The target is a small CPxCG-related zinc finger protein from Halobacteria, or possibly one domain of it.

Target sequence: MACSACSEPTIAFLIPEEYREYAPVDTPAATLCTRCLTVDPEPDAVLEDPDFSRVSDAVPTSTHAAVPLALALDLASSLATNRAAIEDLLEAVERAGTDPLLAMDRLLADPEIDPQIDLERRRHQLEQFLY

The binder is an antibody Fv, starting as: VH: QVQLTESGPGLVAPSQSLSITCTVSGFSLTDFDVHWVRQPPGKGLEWLVVISLAGSPDYNSALKSRLSISKDNSKSQVFLKMNSLQTDDTAMYYCARGELDDYWGQGTTLTVSS VL: DIELTQSPATLSVTPGDSVSLSCRASQSVRNYLHWYQQKSHESPRLLIKYATTLESGIPSRFSGSGSGTDFTLSINSVETEDFGMYFCQQSLSVPWTFGGGTKLEIK

Co-folded model of the target and the binder:
């Protein structure tokens, strides 16, 4: 399935029940864009385990860290509407053993990643608000 | 220095439309969300709308059918339009940046009167 | 929507008195609660951000406390320039919501 924002390839993943409220729509599955990190709803069944390395080596391999990180980055397009959700998701990333700010720094260093928003500025803003 | 400045028509007849502009300086609209808030004379503040850094709006549900918001990042301007004005839309209208520090404009008065 | 209820509606005091203003939220706003002062014909002025953090340039006689649903703005030894309206605002979620305000007036 192609990314809704930039038309690049995506990977599909199941959203664990605990994180479904953070998806753009209430859907059991989503896609993550391999270039711009946009998260889109996936209406079809997801039958395979996701390979987040197809997006970037900066993305954690564990779904316990990768899924909340992907959702938080997508929601970061508006702090005003998503502040509580982003805070909860970044805390979940930390509980799963990943430093979310460090993961963002590694994504910024990846030349294959070209987010729709200015991730460097957003990463700085998240550090000021959340830590 | 961060500054927000509202400009609008001042006086408008009922049933007409409001267009007001927030001009910002000292920061980029690609980095911050901008909100509109109004205050009727002698009353409390009412939140109207936000436009995110990415350009996505989220409206006060009670007013959504009458509001639209847009921005021009290169001109550092945010535009608010409100249709079908009534006398109870008379208020001071503020734009505000609400993410790091408190920066509100000085406000612009709208009076809706025959 | 998260409702903010302020009390009292009016405080009449003499300069030098110490006062406390209350803001209660209908559900937890965590620490995303801010206090503003507004004088006649002026825009709101931020006093306290994130429940307890004093904004730069605000006198130390102002302080904030609380978290979750119950918040307090304290003014130690009120000065004549402190008379005016005080309101709380939550920024945890949109819509932003505001308290009805407390008027601090000279007795």
């Amino acid at each position: 399935m192609a990314c809704s924002a930039c038309s690049e390839p995506t990977i599909a993943f199941l959203i664990p029940e605990e994180y479904r409220e953070y998806a753009p729509v209430d859907t059991p599955a989503a896609t993550l864009c391999t270039r711009c990190l946009t998260v889109d709803p996936e209406p079809d069944a997801v039958l395979e385990d996701p390979d987040f390395s197809r997006v970037s080596d900066a993305v954690p391999t564990s779904t316990h860290a990768a899924v909340p990180l992907a959702l938080a980055l997508d929601l970061a397009s508006s702090l005003a509407t998503n502040r509580a959700a982003i805070e909860d998701l970044l805390e979940a990333v930390e509980r799963a053993g990943t430093d979310p700010l460090l993961a963002m720094d590694r994504l910024l260093a990846d030349p294959e990643i070209d987010p729709q928003i200015d991730l460097e500025r957003r990463r700085h803003q998240l550090e000021q608000f959340l830590y | 220095q961060v500054q927000l400045t509202e400009s609008g028509p001042g006086l408008v007849a009922p049933s007409q439309s409001l267009s007001i502009t927030c001009t910002v300086s000292g920061f980029s609209l690609t980095d911050f969300d901008v909100h509109w808030v109004r205050q009727p004379p002698g009353k409390g503040l009412e939140w109207l709308v936000v436009i995110s850094l990415a350009g996505s709006p989220d409206y006060n549900s009670a007013l959504k059918s009458r509001l639209s918001i847009s921005k021009d990042n290169s001109k550092s301007q945010v535009f608010l339009k409100m249709n079908s004005l009534q006398t109870d839309d008379t208020a001071m209208y503020y734009c505000a940046r609400g993410e790091l520090d408190d920066y509100w404009g000085q406000g612009t008065t709208l009076t809706v009167s025959s | 929507d998260i409702e903010l209820t302020q009390s009292p509606a009016t405080l009449s005091v003499t300069p030098g008195d110490s006062v406390s203003l209350s803001c209660r939220a209908s559900q937890s706003v965590r620490n995303y609660l801010h206090w503003y002062q507004q004088k006649s014909h002026e825009s709101p002025r931020l006093l306290i951000k994130y429940a307890t953090t004093l904004e730069s340039g605000i006198p130390s006689r102002f302080s904030g406390s609380g978290s979750g649903t119950d918040f307090t703005l304290s003014i130690n030894s009120v000065e004549t320039e402190d008379f005016g309206m005080y309101f709380c605002q939550q920024s945890l979620s949109v819509p932003w919501t505001f308290g009805g305000g407390t008027k601090l007036e000279i007795k």

The site is mostly helical, drawing on target residues from Ala76 to Asp88 and from Gln116 to Leu130. Binder residues are always marked heavy or light and numbered sequentially along each chain; unmarked residues are the target's. Every structure and outcome is computed rather than measured, with each effect judged by comparing predicted interfaces. Each candidate is made from, and compared with, the best design so far, called the reference.

## Candidate 1

What does light Leu92→Phe do in CDR-L3? It comes out behind in the prediction. Neither it nor the starting design can be placed reliably on the target, so contacts offer no explanation.

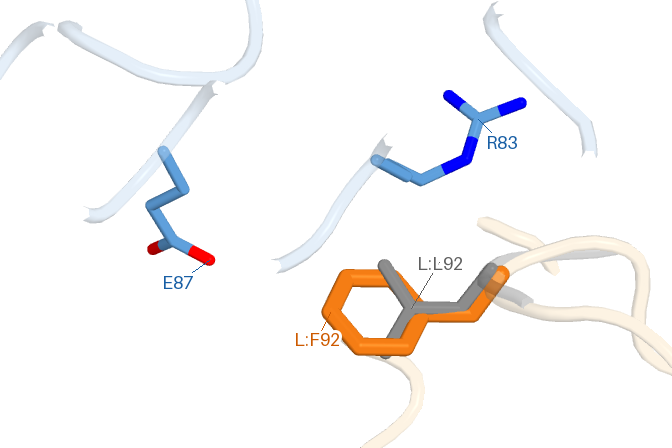
Light Leu92→Phe, with the old binder laid onto the new pose, shows the old side chain in gray, the new in orange, and target Arg83 and Glu87 in blue. These views use one predicted model apiece and draw its polar contacts as dashes; the discussion ignores those that don't recur across predictions.

## Candidate 2

How does heavy Leu53→Phe + heavy Glu99→Met fare, spanning CDR-H2 and CDR-H3? The pair is a predicted loss. The pose remains uncertain, and the two effects cannot be separated.

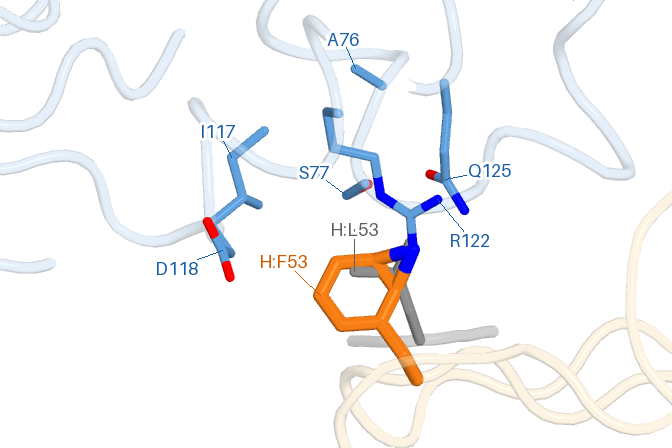
Heavy Leu53→Phe is shown near target Ser77, Ile117 and Arg122.

## Candidate 3

What about heavy Glu99→Phe alone? Predicted affinity is lower. An aromatic ring replaces an acid, but without a dependable pose the cause stays open.

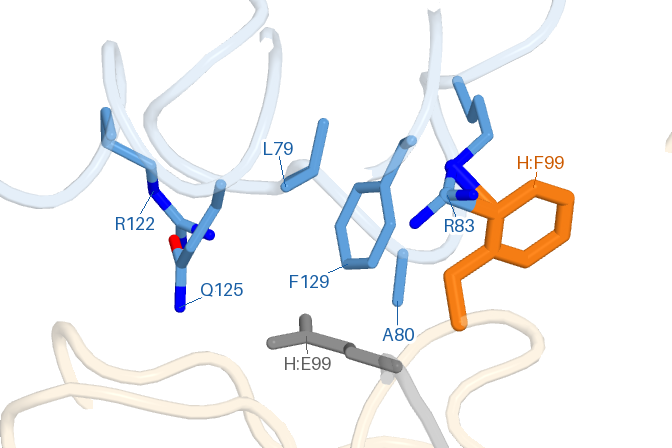
Heavy Glu99→Phe is shown near target Leu79, Arg83 and Arg122.

## Candidate 4

What follows from light Tyr50→Ile in CDR-L2? This candidate comes out ahead in the prediction and becomes the reference. The binder now adopts a credible pose, with light Ile50 against Phe129. A compact hydrophobic side chain may fit beside that ring better than tyrosine does.

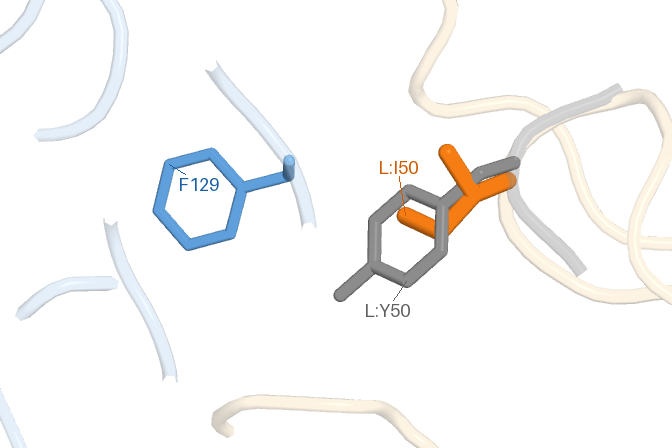
Light Tyr50→Ile is shown by target Phe129, with the old binder laid onto the new pose.

## Candidate 5

How does CDR-H3 respond to heavy Glu99→Leu? The result is a large predicted loss. The glutamate rested against Leu79 and formed a salt bridge with Arg122; with leucine, the binder's placement becomes uncertain again. Hydrophobic bulk apparently cannot replace an acid beside the target's arginines.

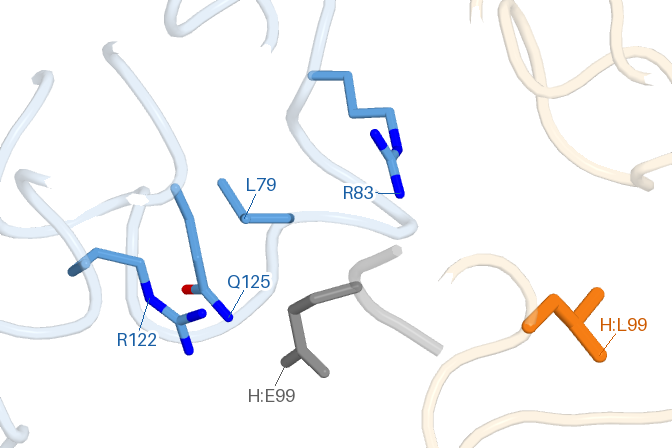
Heavy Glu99→Leu is laid onto the earlier pose, near target Leu79, Arg83 and Arg122.

## Candidate 6

What does heavy Asp33→Glu do in CDR-H1? The candidate is predicted to bind far more tightly, and the swap is kept. Aspartate made a hydrogen bond to the backbone of Ala80. Glutamate bonds to the backbones of both Leu79 and Ala80 and nestles against Ser78 and Leu79. Its extra methylene probably brings the same charge within better reach of the backbone NH groups. Nearby, heavy Asp58 trades packing for a hydrogen bond with Thr81.

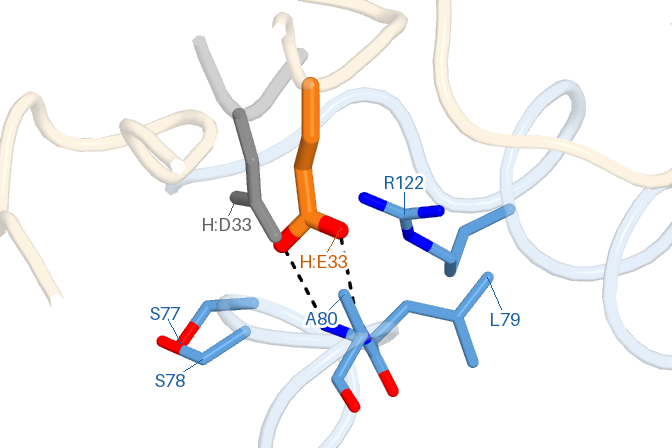
Heavy Asp33→Glu is shown near target Ser78, Leu79 and Ala80.

## Candidate 7

Does heavy Gly98→Leu matter in CDR-H3? Predicted affinity is about the same, so the reference stands. Glycine only grazed Arg83, and leucine finds no lasting partner. Changes elsewhere may cancel: light Trp96 picks up Ala80, for example, as light Val94 releases it.

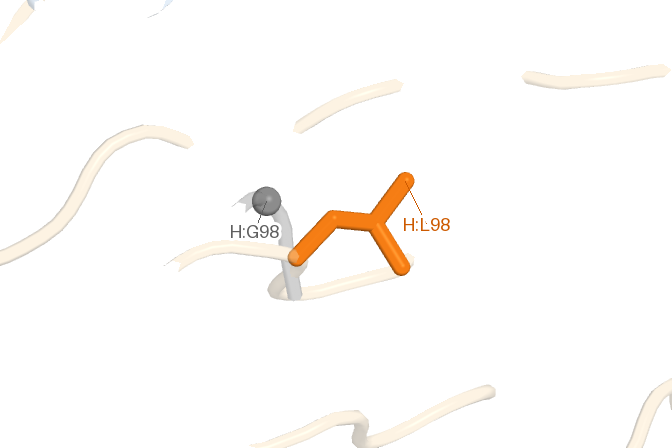
Heavy Gly98→Leu is shown with no target residue near enough to draw.

## Candidate 8

What happens with light Leu92→Lys? The swap is computed to be unfavorable. Both side chains lie against Ala84, but despite some new contacts elsewhere, light Ser91 loses its backbone hydrogen bond to Arg83. A positive charge near that arginine may unsettle the loop.

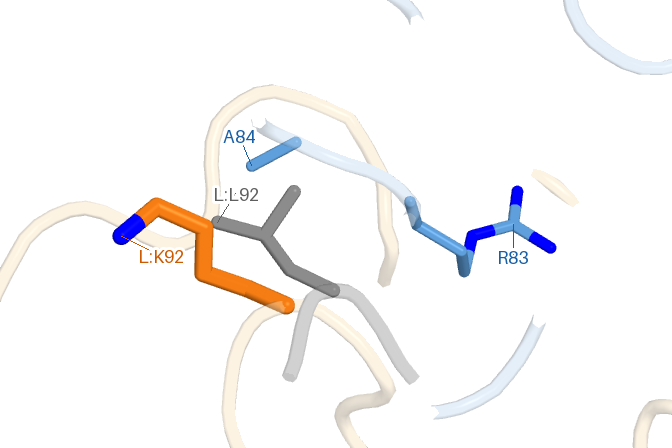
Light Leu92→Lys is shown near target Arg83 and Ala84.

## Candidate 9

How does heavy Ala54→Ile play out in CDR-H2? It is a predicted gain and is carried forward. Alanine had no consistent contact, whereas isoleucine reaches Ser77, plausibly covering more of the site's edge. Heavy Glu33 also gains a hydrogen bond to Ser78 while giving up its packing against Leu79.

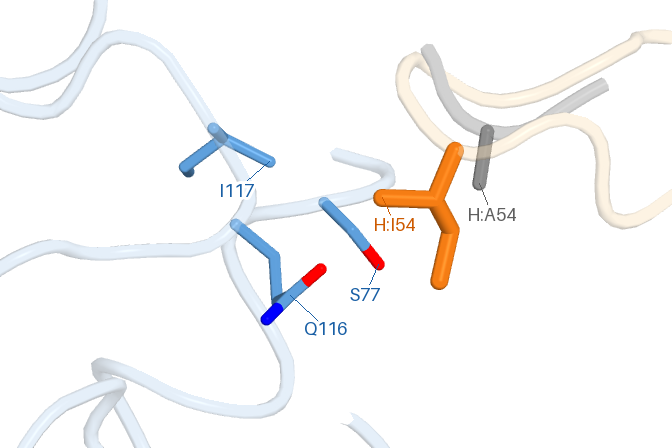
Heavy Ala54→Ile is shown near target Ser77, Gln116 and Ile117.

## Candidate 10

What comes of heavy Glu33→Leu? Predicted affinity is far lower. In the reference, this glutamate hydrogen-bonds to Ser78 and the backbones of Leu79 and Ala80, and forms a salt bridge with Arg122. Leucine's side chain can do none of that, which likely explains why no reliable pose remains.

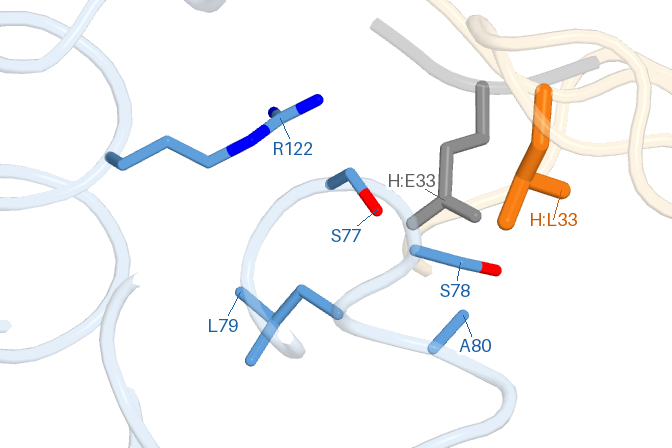
Heavy Glu33→Leu is shown near target Ser78, Leu79, Ala80 and Arg122.

## Candidate 11

Where does heavy Phe32→Tyr + heavy Leu100→Val lead? The pair is computed to be favorable, and both swaps enter the reference. In CDR-H1, phenylalanine brushed Gln125, and tyrosine brushes Arg121 too. In CDR-H3, leucine lay against Gln128 and Phe129, while valine meets Gln125. Heavy Glu99 adds contact with Ala80 and a backbone hydrogen bond to Arg83, suggesting a better-seated loop. Neither swap can be credited alone.

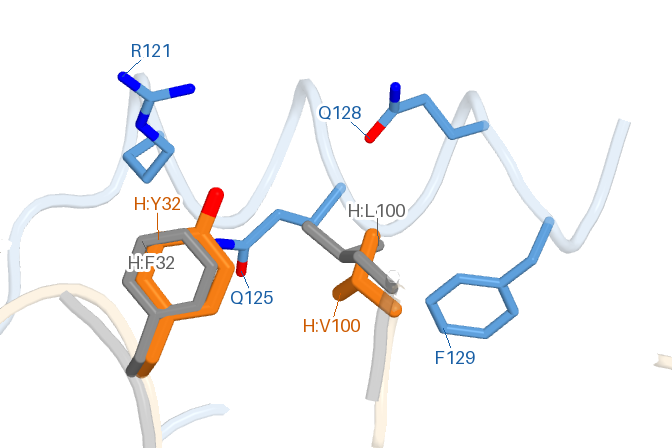
Heavy Phe32→Tyr + heavy Leu100→Val is shown near target Arg121, Gln125, Gln128 and Phe129.

## Candidate 12

What does heavy Glu99→Met do on its own? This candidate is predicted to bind far more weakly. Glutamate sat against Leu79 and Ala80, its backbone bonded to Arg83; methionine merely skims Ala80. As with phenylalanine and leucine here, the likely cost is removing negative charge from a positively charged neighborhood.

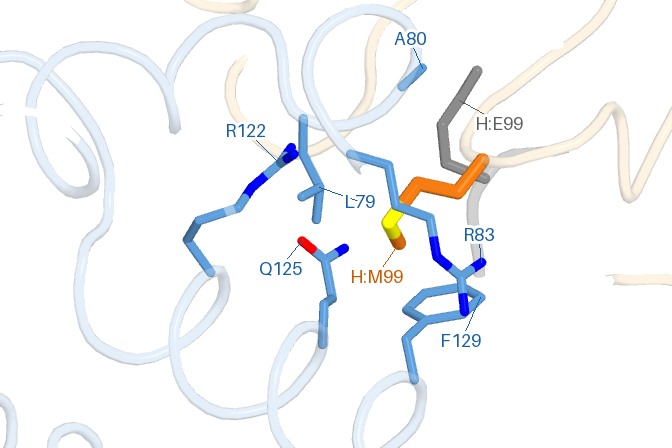
Heavy Glu99→Met is shown near target Leu79, Ala80, Arg83 and Arg122.

## Candidate 13

How does CDR-H2 take heavy Ser52→His? The prediction is essentially level, and serine stays. Histidine keeps the contact with Ser78 and adds a hydrogen bond to Thr81, but heavy Glu33 loses its hold on Ser78, perhaps offsetting the new bond.

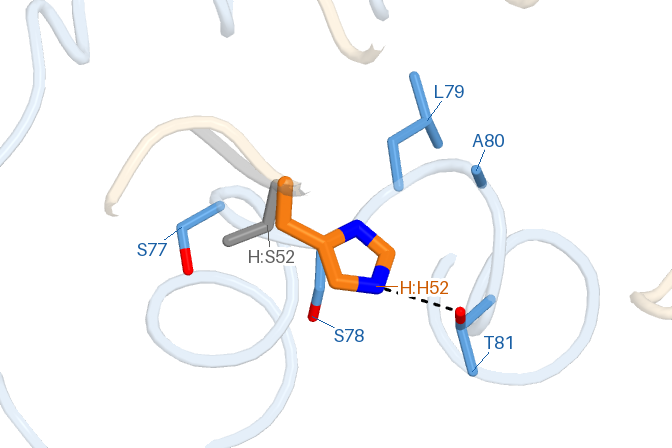
Heavy Ser52→His is shown near target Ser78 and Thr81.

## Candidate 14

What is the effect of heavy Asp58→Gly + light Leu92→Val? Together they come out behind in the prediction. Heavy position 58, in CDR-H2, only grazes Thr81 either way. The shorter light Val92 nearly loses Ala84, and the bond from light Ser91 to Arg83 shifts from backbone to side chain. Looser light-chain packing could be responsible, though glycine's flexibility may also contribute.

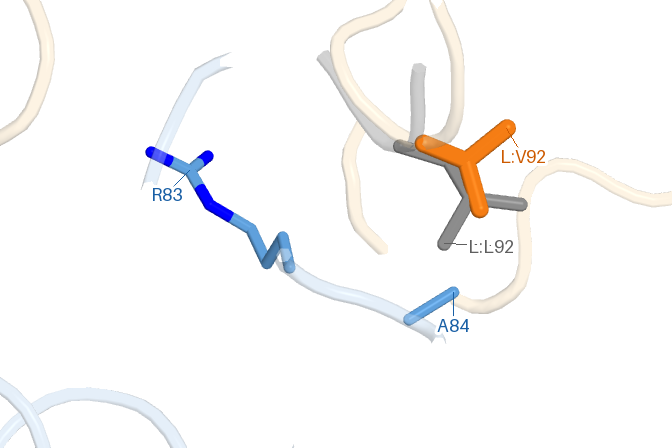
Light Leu92→Val is shown near target Arg83 and Ala84.

## Candidate 15

What does heavy Val100→Ile bring? Predicted binding is practically unchanged, so valine remains. Isoleucine keeps Gln125 and also reaches Phe129; the contacts do not explain why that earns nothing.

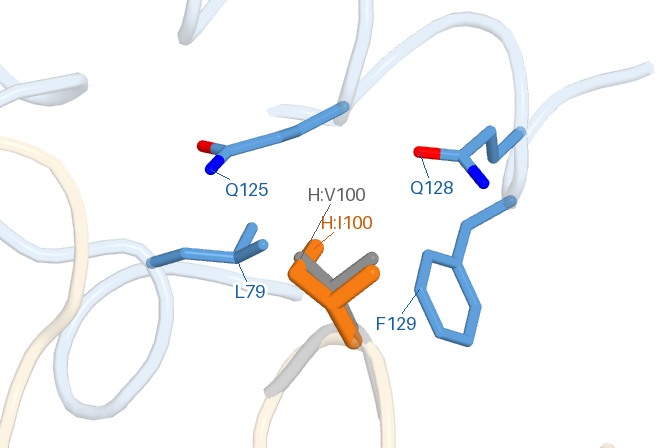
Heavy Val100→Ile is shown near target Gln125 and Phe129.

## The resulting design

The best design is candidate 11, carrying light Tyr50→Ile + heavy Asp33→Glu + heavy Ala54→Ile + heavy Phe32→Tyr + heavy Leu100→Val. Its interface is confidently modelled, and its predicted affinity is far higher than that of the start.

Final sequence: VH: QVQLTESGPGLVAPSQSLSITCTVSGFSLTDYEVHWVRQPPGKGLEWLVVISLIGSPDYNSALKSRLSISKDNSKSQVFLKMNSLQTDDTAMYYCARGEVDDYWGQGTTLTVSS VL: DIELTQSPATLSVTPGDSVSLSCRASQSVRNYLHWYQQKSHESPRLLIKIATTLESGIPSRFSGSGSGTDFTLSINSVETEDFGMYFCQQSLSVPWTFGGGTKLEIK

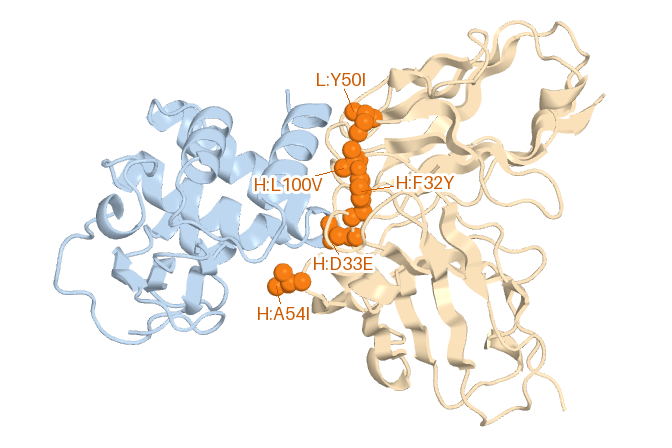
The whole final complex shows the target in pale blue, the binder in pale orange, and side chains that differ from the start as orange spheres.

## What this target wants

Above all, the predictions favor two glutamates. Heavy Glu33 reaches Ser78, the backbone of Leu79 and Ala80, and Arg122, while heavy Glu99 sits against Leu79 and Ala80 beside Arg83.

Around them, the predictions favor medium-sized aliphatic side chains: light Ile50 near Phe129, heavy Ile54 on Ser77 and light Leu92 on Ala84. Valine and isoleucine serve about equally at heavy position 100. The final model also pairs heavy Asp31 with Arg121 and light Arg30 with Glu87 and Asp88, and sets heavy Leu53 against Ile117 and light Tyr32 against Arg83, Glu87 and Phe129, though no candidate isolates these contributions.

The predictions argue against hydrophobic replacements for either glutamate, a shorter acid at heavy position 33, and phenylalanine or lysine at light position 92. Added bulk at heavy positions 52 and 98 brings no predicted benefit.